The starting design is a 92-residue minibinder that lays two helices across a patch of helix, strand and loop on Streptococcus dihydroneopterin aldolase. All the structures and binding effects here are computed, and none has been checked at the bench.

Target sequence: MDKIVLEGCRFYGYHGAFKEEQTLGQIFLVDLELSVDLQAASLSDQLTDTVHYGMVFDSVRQLVEGEKFILIERLAGAICEQLFNEFPPIEAIKVAIKKENPPIAGHYKAVGIELERQR

Starting binder: RSPAERAASKRRHNYLVALFKKNMRDRVEYEAPRKTKAQILNIVREDKDALVKLMRDDGIGSEADIEEFIEDFKDFLPELAERIDELNRENQ

Folding the sequences together gives this model.
């Protein structure tokens, strides 16, 4: 299945189980792979034959900035639900969400989750 | 009453202040292409007030520690303002 890729998206949000996260917020890293049949667009050169990744980006931003979930798993699920509803051609979504600076002592580049959903 | 509890509270206070500063520097980078300088600095002030409330409500640090942070914030905010000016110059 062909894919549309959004890699390295950064959004500021207030998701998390710790009061510090809910109060101070942080940057969330979001990667997306959207399973979409791209054959028509690849032949027609028409924007209406694909999924506009700028609109996908804005949809995800609105959700990450506008909601406050305890679990990033729930945020990932909400992203999938919203994208499936807004963009009918999407057949499957792989989403990764990471925090670079959660309030957890230690040395790591990031912590996060990756989940997959089918329509 | 416990000296160990007061020391732990102060360590948690110091940690949250450091985390706040890190997060606000990140916030400035994130918001600069999207918002005016005045809007960004207002967000920072609001998040500072929220942190102060959290620290007071949960007893994180002494009142003297919290007042010291509020005073220190007066120097931190101009640091962020200068960074916003730098970012705006880089974009134009």
């Amino acid at each position: 299945m062909d894919k549309i890729v959004l890699e390295g998206c950064r959004f500021y949000g207030y998701h998390g189980a710790f009061k510090e996260e809910q109060t101070l917020g942080q940057i969330f890293l979001v990667d997306l792979e959207l399973s979409v049949d791209l054959q028509a667009a690849s032949l027609s050169d028409q924007l209406t034959d694909t999924v506009h990744y700028g609109m996908v980006f804005d949809s995800v931003r609105q959700l990450v900035e506008g909601e406050k979930f305890i679990l990033i798993e729930r945020l990932a699920g909400a992203i999938c639900e919203q994208l499936f509803n807004e963009f009918p051609p999407i057949e499957a979504i792989k989403v990764a969400i990471k925090k670079e600076n959660p309030p957890i002592a230690g040395h790591y580049k990031a912590v996060g989750i990756e989940l997959e959903r089918q329509r | 009453r416990s000296p160990a509890e007061r020391a732990a509270s102060k360590r948690r206070h110091n940690y949250l202040v450091a985390l706040f500063k890190k997060n606000m520097r990140d916030r400035v980078e994130y918001e600069a292409p999207r918002k005016t300088k005045a809007q960004i600095l207002n967000i920072v002030r609001e998040d500072k007030d929220a942190l102060v409330k959290l620290m007071r409500d949960d007893g994180i640090g002494s009142e003297a520690d919290i007042e010291e942070f509020i005073e220190d914030f007066k120097d931190f905010l101009p640091e962020l303002a200068e960074r916003i000016d730098e970012l705006n110059r880089e974009n134009q």

Along binder helix 1, R12 forms a salt bridge with target E20, Y15 rests on target P103, and L16, L19 and F20 cover target E20 and L24 between them. Further along, binder N23 hydrogen bonds to the backbone of target G25, binder R27 meets target Y12 and Y14, and binder Y30 sits among target F11, Y12, I27 and E65. The binder's loop brings R34 near another positive charge, target R61. On binder helix 2, D47 hydrogen bonds to target Y14, L51 leans on target L24, and L54 and D58 both meet target K19.

Each design below is made from the best one so far, which I'll call the template, and is compared with it.

If I had to sum up the prediction for L54K, it'd be much worse. The leucine lies against target K19, whereas the lysine variant can't be placed reliably on the target at all. That leaves no new contacts to interpret, but putting a positive charge beside K19 is a plausible cause.

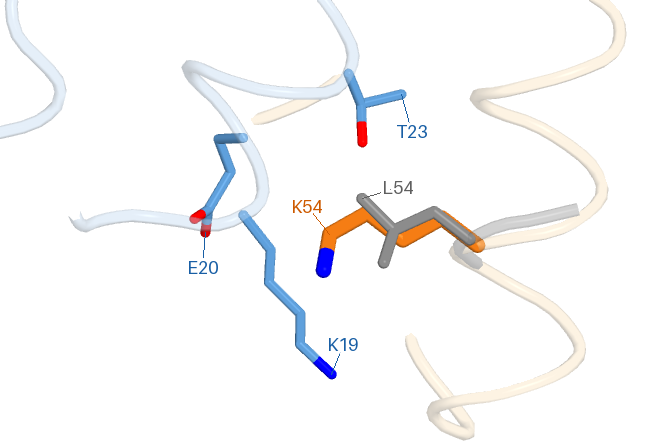
L54K near target K19, E20 and T23, with the old side chain in gray, the new one in orange and target residues in blue. Dashes in these pictures mark polar contacts in a single prediction; some don't hold up in repeat predictions, and the text doesn't count them.

Predicted affinity for the R12Q variant stays about the same. The arginine's salt bridge with target E20 disappears, and glutamine finds no lasting partner. Ion pairs often gain little over leaving both charges in water, which may be the case here. The starting design remains the template.

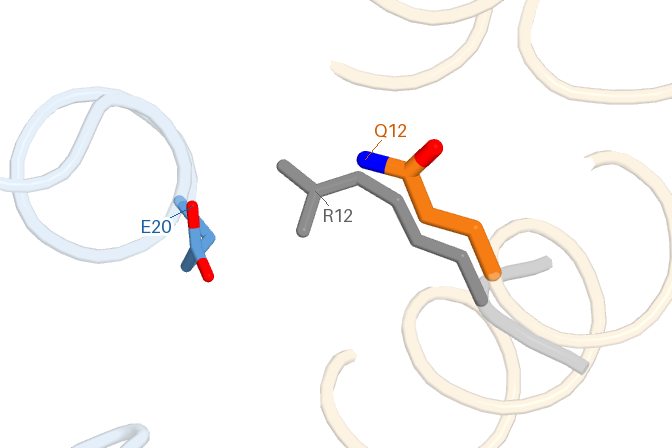
R12Q on the binder, alongside target E20.

R27L is predicted to strengthen binding greatly. Arginine lies against target Y12 and hydrogen bonds to target Y14, and leucine keeps only the Y12 contact. Meanwhile, binder N23 gains a backbone hydrogen bond with target Y12, and binder D47 settles against target Y14. My reading is that a compact hydrophobe suits this aromatic surface, avoiding the cost of desolvating a charge and letting its neighbors close in. This becomes the template.

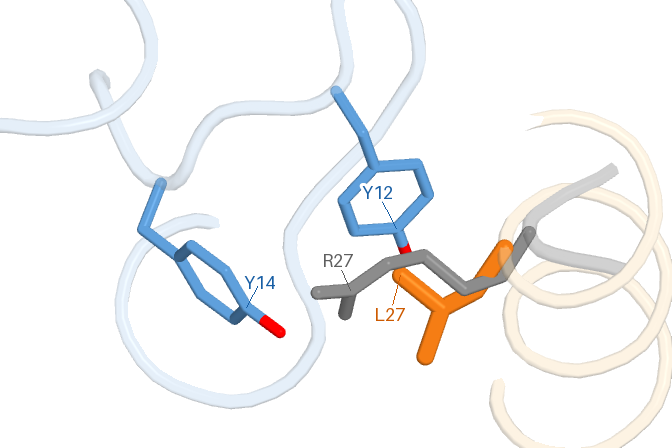
R27L beside target Y12 and Y14.

For F20W, the computed call is strongly unfavorable. Either ring contacts target L24, but the surroundings rearrange. Binder L19 leaves target E20 and L24 for N101, and binder N23 loses its backbone bond with target Y12. New contacts from binder Y15 to the target I104 backbone and binder L16 to target L24 don't compensate. The larger indole probably crowds the helix out of position.

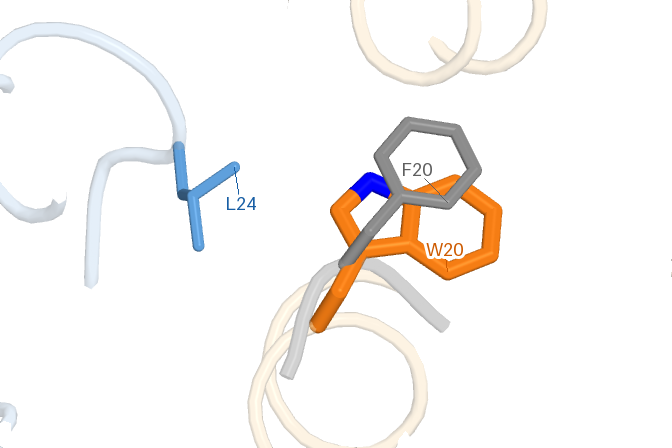
F20W next to target L24.

In a word, the prediction for D58L is worse. Aspartate makes a salt bridge with target K19, while leucine has no consistent contact with the target. Nearby, target E20 gains binder L54 as a partner and loses binder L19. This ion pair seems to earn its place, and a preference for negative charge near K19 would also fit the L54K result.

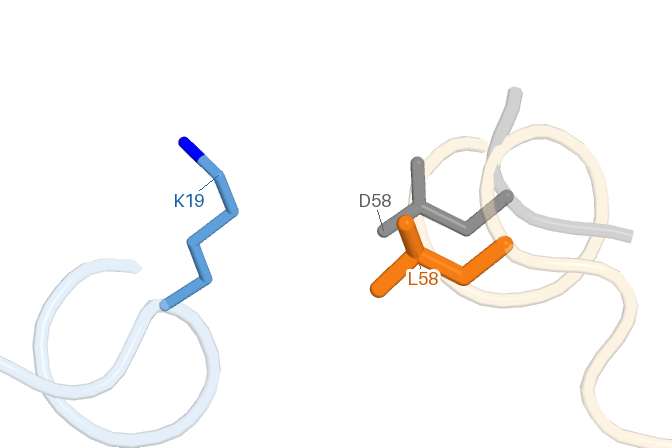
D58L shown with target K19.

Predicted affinity goes down with Y15L. The tyrosine only grazes target P103 in this template, but leucine holds no contact at all, and binder L19 comes away from target E20. Aromatic rings stack well on proline, so I suspect leucine lacks the reach and flat face needed for this loop.

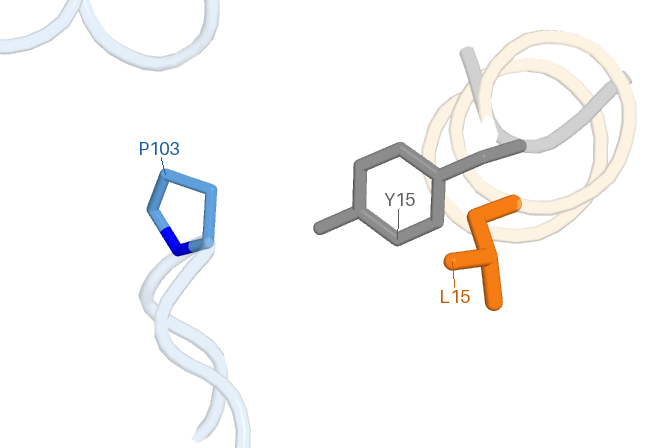
Y15L beside target P103.

K22R is expected to leave binding essentially unchanged. Lysine and arginine both lie against target N101, and nothing else shifts. Both are long and positively charged, and the guanidinium group apparently finds nothing extra to do, so the template keeps its lysine.

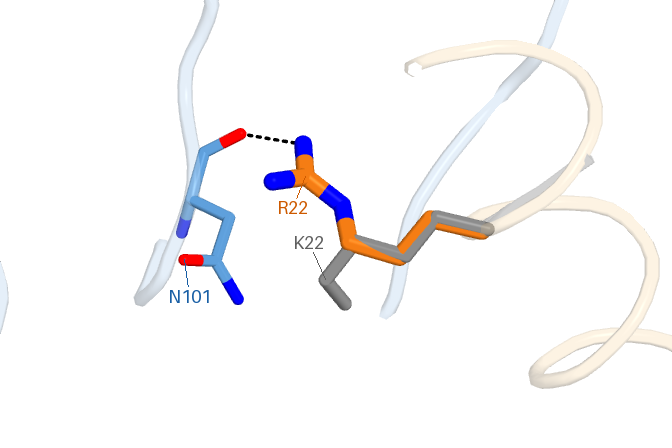
K22R next to target N101.

The modeled effect of R12K on binding comes out neutral. Lysine preserves the charge but doesn't maintain arginine's salt bridge with target E20, or any other regular contact. Together with R12Q, that suggests the bridge contributes little, however convincing it looks in a structure.

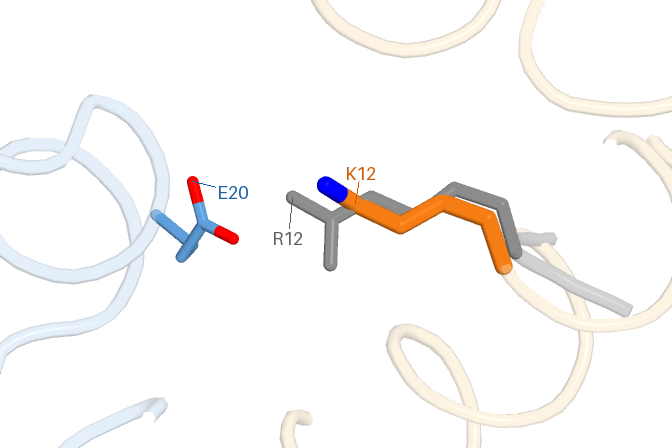
R12K shown with target E20.

My one-word summary of the prediction for F20L is worse. Leucine still reaches target L24, as phenylalanine does, but binder L19 moves from target E20 to P103. Binder D26 and L54 also pick up target I27 and E20, respectively. The contacts alone don't explain the drop. Since both a larger and a smaller side chain do worse, phenylalanine may simply fill the space best.

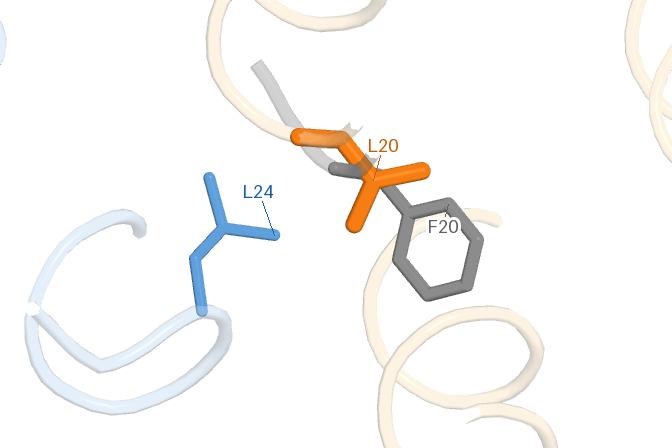
F20L alongside target L24.

Predicted affinity for the D47T variant goes up. Aspartate touches and hydrogen bonds to target Y14, whereas threonine sits against target L24. Binder Y15 gains a hydrogen bond to the target P102 backbone, binder D26 meets target I27, and binder L54 replaces binder L19 on target E20. A small neutral residue with a methyl group likely suits the edge of a hydrophobic patch better than a carboxylate does. The template now carries R27L and D47T.

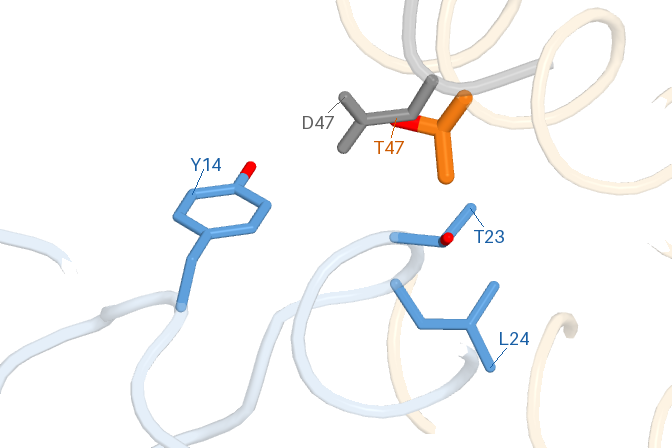
D47T among target Y14, T23 and L24.

Y30F is predicted to weaken binding. The ring stays on target F11, Y12 and I27 and adds R10, but it loses all contact with target E65, including the hydrogen bond. The links from binder Y15 to target P102 and binder D26 to target I27 also go. Only a hydroxyl has been removed, so its bond to E65 probably helps hold this end of the helix in place.

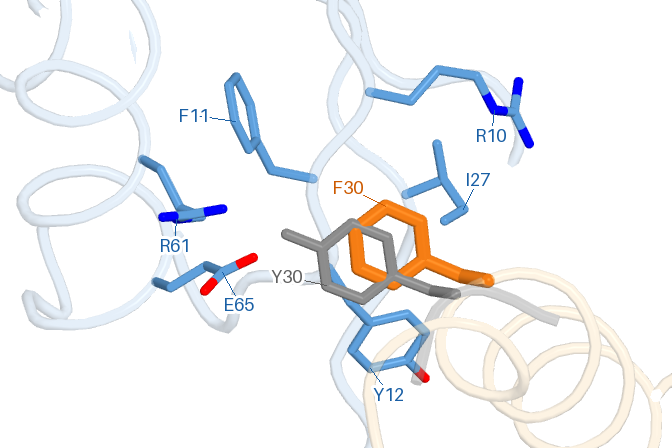
Y30F with target R10, F11, Y12, I27, R61 and E65.

On L54W, the computed verdict is neutral. Tryptophan keeps leucine's contacts with target K19 and E20 and extends to T23. Binder L19 regains target E20, and binder R34 moves clear of target R61, but the binder gives up its Y15 bond to target P102 and its D26 contact with target I27. These changes may cancel out. The position seems to accept bulk far more readily than positive charge, and leucine stays.

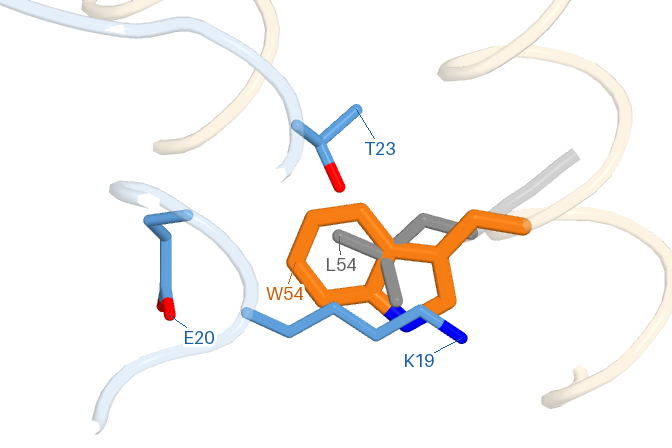
L54W near target K19, E20 and T23.

Put briefly, the prediction for Y30K is far worse. Lysine abandons the tyrosine's site on target F11, Y12, I27 and E65 and forms a salt bridge with target E100. In the altered pose, binder L19, E31 and I43 touch target E20, I27 and Y12, respectively, while binder Y15 loses target P102 and P103 and binder L16 loses target E20. A flexible charged chain apparently can't position the helix as the ring does.

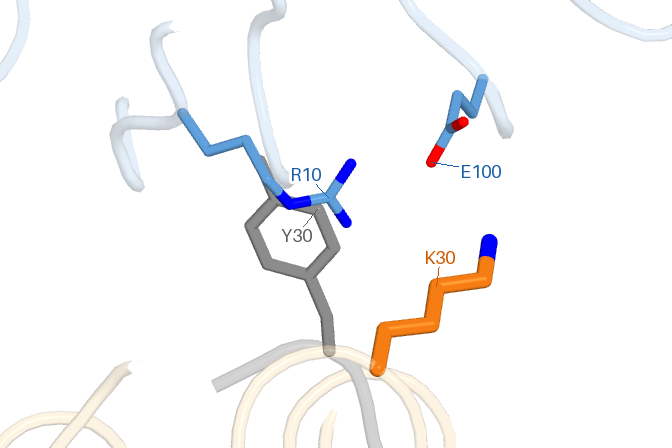
Y30K with target R10 and E100, the old binder superimposed on the new pose.

Predicted affinity holds roughly level with A50L. Alanine on helix 2 only brushes target T23, and leucine does no more despite its size. Added hydrophobic surface generally helps when it gets buried, and there seems to be little here to bury it against. The template is unchanged.

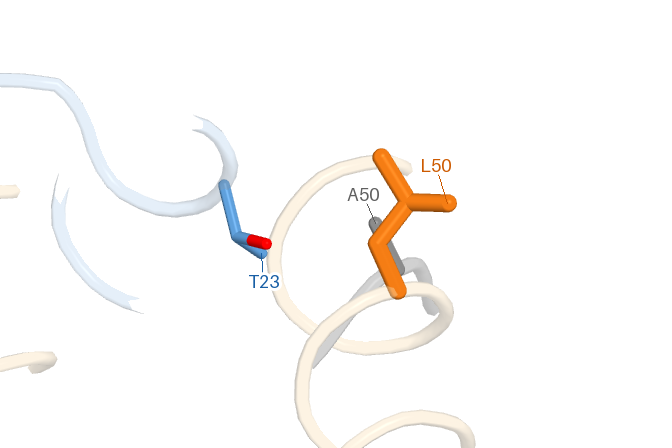
A50L beside target T23.

Y15F is expected to strengthen binding. Removing the hydroxyl costs the hydrogen bond to the target P102 backbone, but the ring's contact spreads from target P103 to I104 and A105 as well. Binder R12 gains a hydrogen bond to the target P103 backbone, and binder L19 reaches target N101. I infer that the ring, with no hydroxyl to satisfy, lies more snugly along the loop. Y15F joins R27L and D47T in the template.

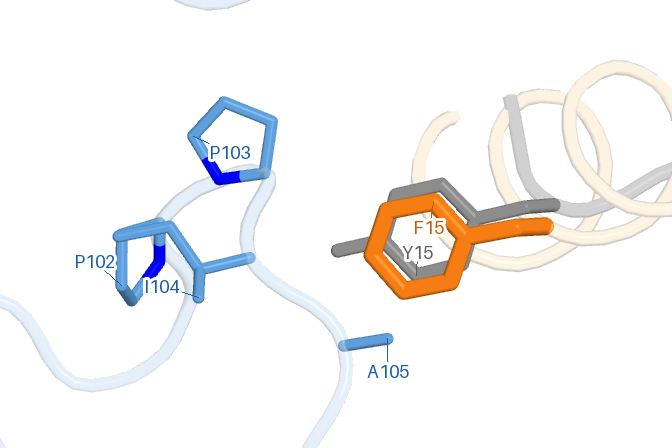
Y15F along target P102, P103, I104 and A105.

For K22Q, the predicted call is neutral. Glutamine has a lighter contact with target N101 than lysine does, while binder F15 slips off target I104 and binder L54 off target E20. Neither those contacts nor the lysine's charge appears to matter much, and the substitution isn't carried forward.

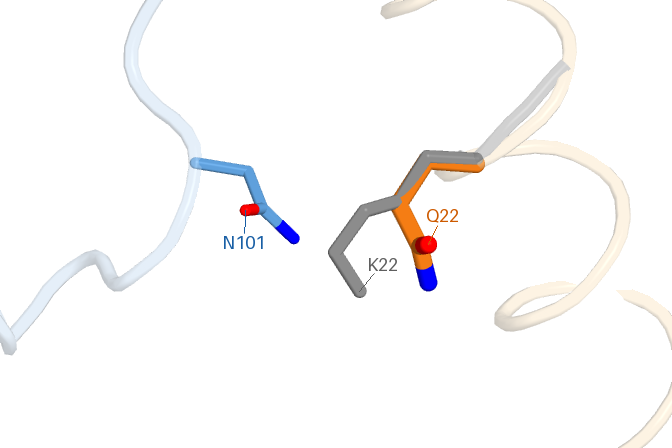
K22Q shown with target N101.

If I had to give K22I one word, it'd be neutral, going by the prediction. Isoleucine only skims target N101, where lysine rests against it, and the rest of the interface holds. With charged, polar and hydrophobic residues all faring alike, this looks like a permissive position.

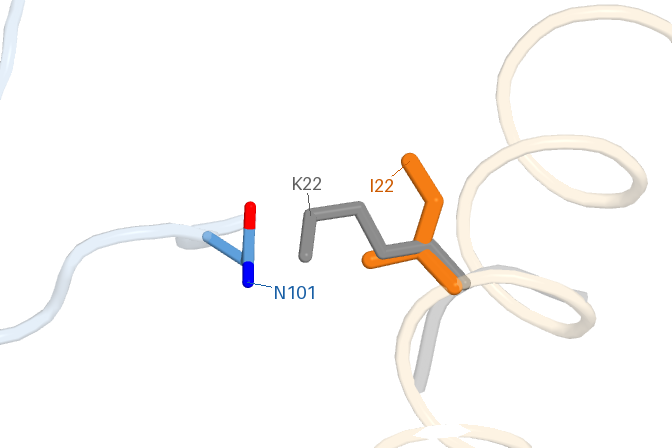
K22I alongside target N101.

Predicted affinity for the Y30D variant falls sharply. Aspartate keeps target I27 and forms a salt bridge with target R10, but gives up target F11, Y12 and E65. Binder K35 pairs with target E65, which also acquires an unwelcome negative neighbor in binder E31, and binder L54 reaches target T23. Further away, binder R12 loses its bond to target P103 and binder F15 loses target I104 and A105. As with lysine, a new ion pair seems a poor exchange for the tyrosine.

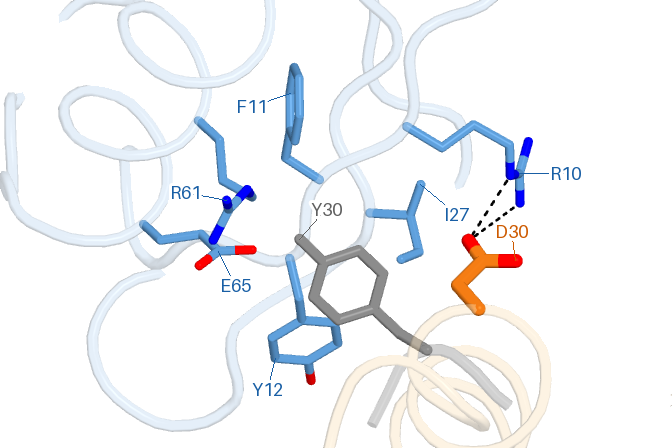
Y30D with target R10, F11, Y12, I27, R61 and E65.

The best design overall carries Y15F, R27L and D47T. It is predicted to bind far better than the starting design, and its interface is modeled with confidence.

Final binder: RSPAERAASKRRHNFLVALFKKNMRDLVEYEAPRKTKAQILNIVRETKDALVKLMRDDGIGSEADIEEFIEDFKDFLPELAERIDELNRENQ

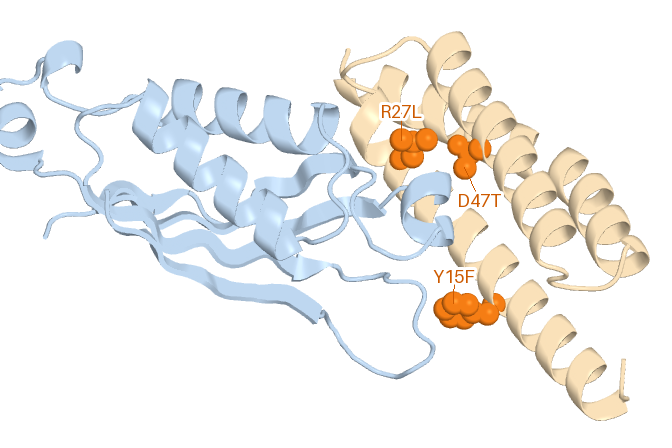
The whole final complex, with the target in pale blue, the binder in pale orange and side chains that differ from the start as orange spheres.

Against this target, the predictions favor a well-fitted aromatic and hydrophobic face on binder helix 1. That means phenylalanine at 15 for the target's P103 to A105 loop, phenylalanine at 20 for target L24, leucine at 27 for target Y12, and tyrosine at 30 to cover target F11, Y12 and I27 while bonding to E65. The hydroxyl has to be judged site by site, since removing it helps at 15 and hurts at 30. On helix 2, they favor threonine at 47 beside target L24, with a hydrophobe at 54 and aspartate at 58 around target K19. Binder L16, L19, N23, D26 and L51 also make contact, though their importance is untested.

Binder positions 22 and 50 tolerate the substitutions tried. So does 12, although it is only varied in templates where the arginine lacks its backbone bond to target P103. The predictions argue against lysine at 54, replacing the acid at 58 with leucine, shrinking or enlarging the side chain at 20, and giving up the rings at 15 or 30. They also argue against keeping a polar contact for its own sake, because each substitution in the final design surrenders a hydrogen bond and still comes out ahead.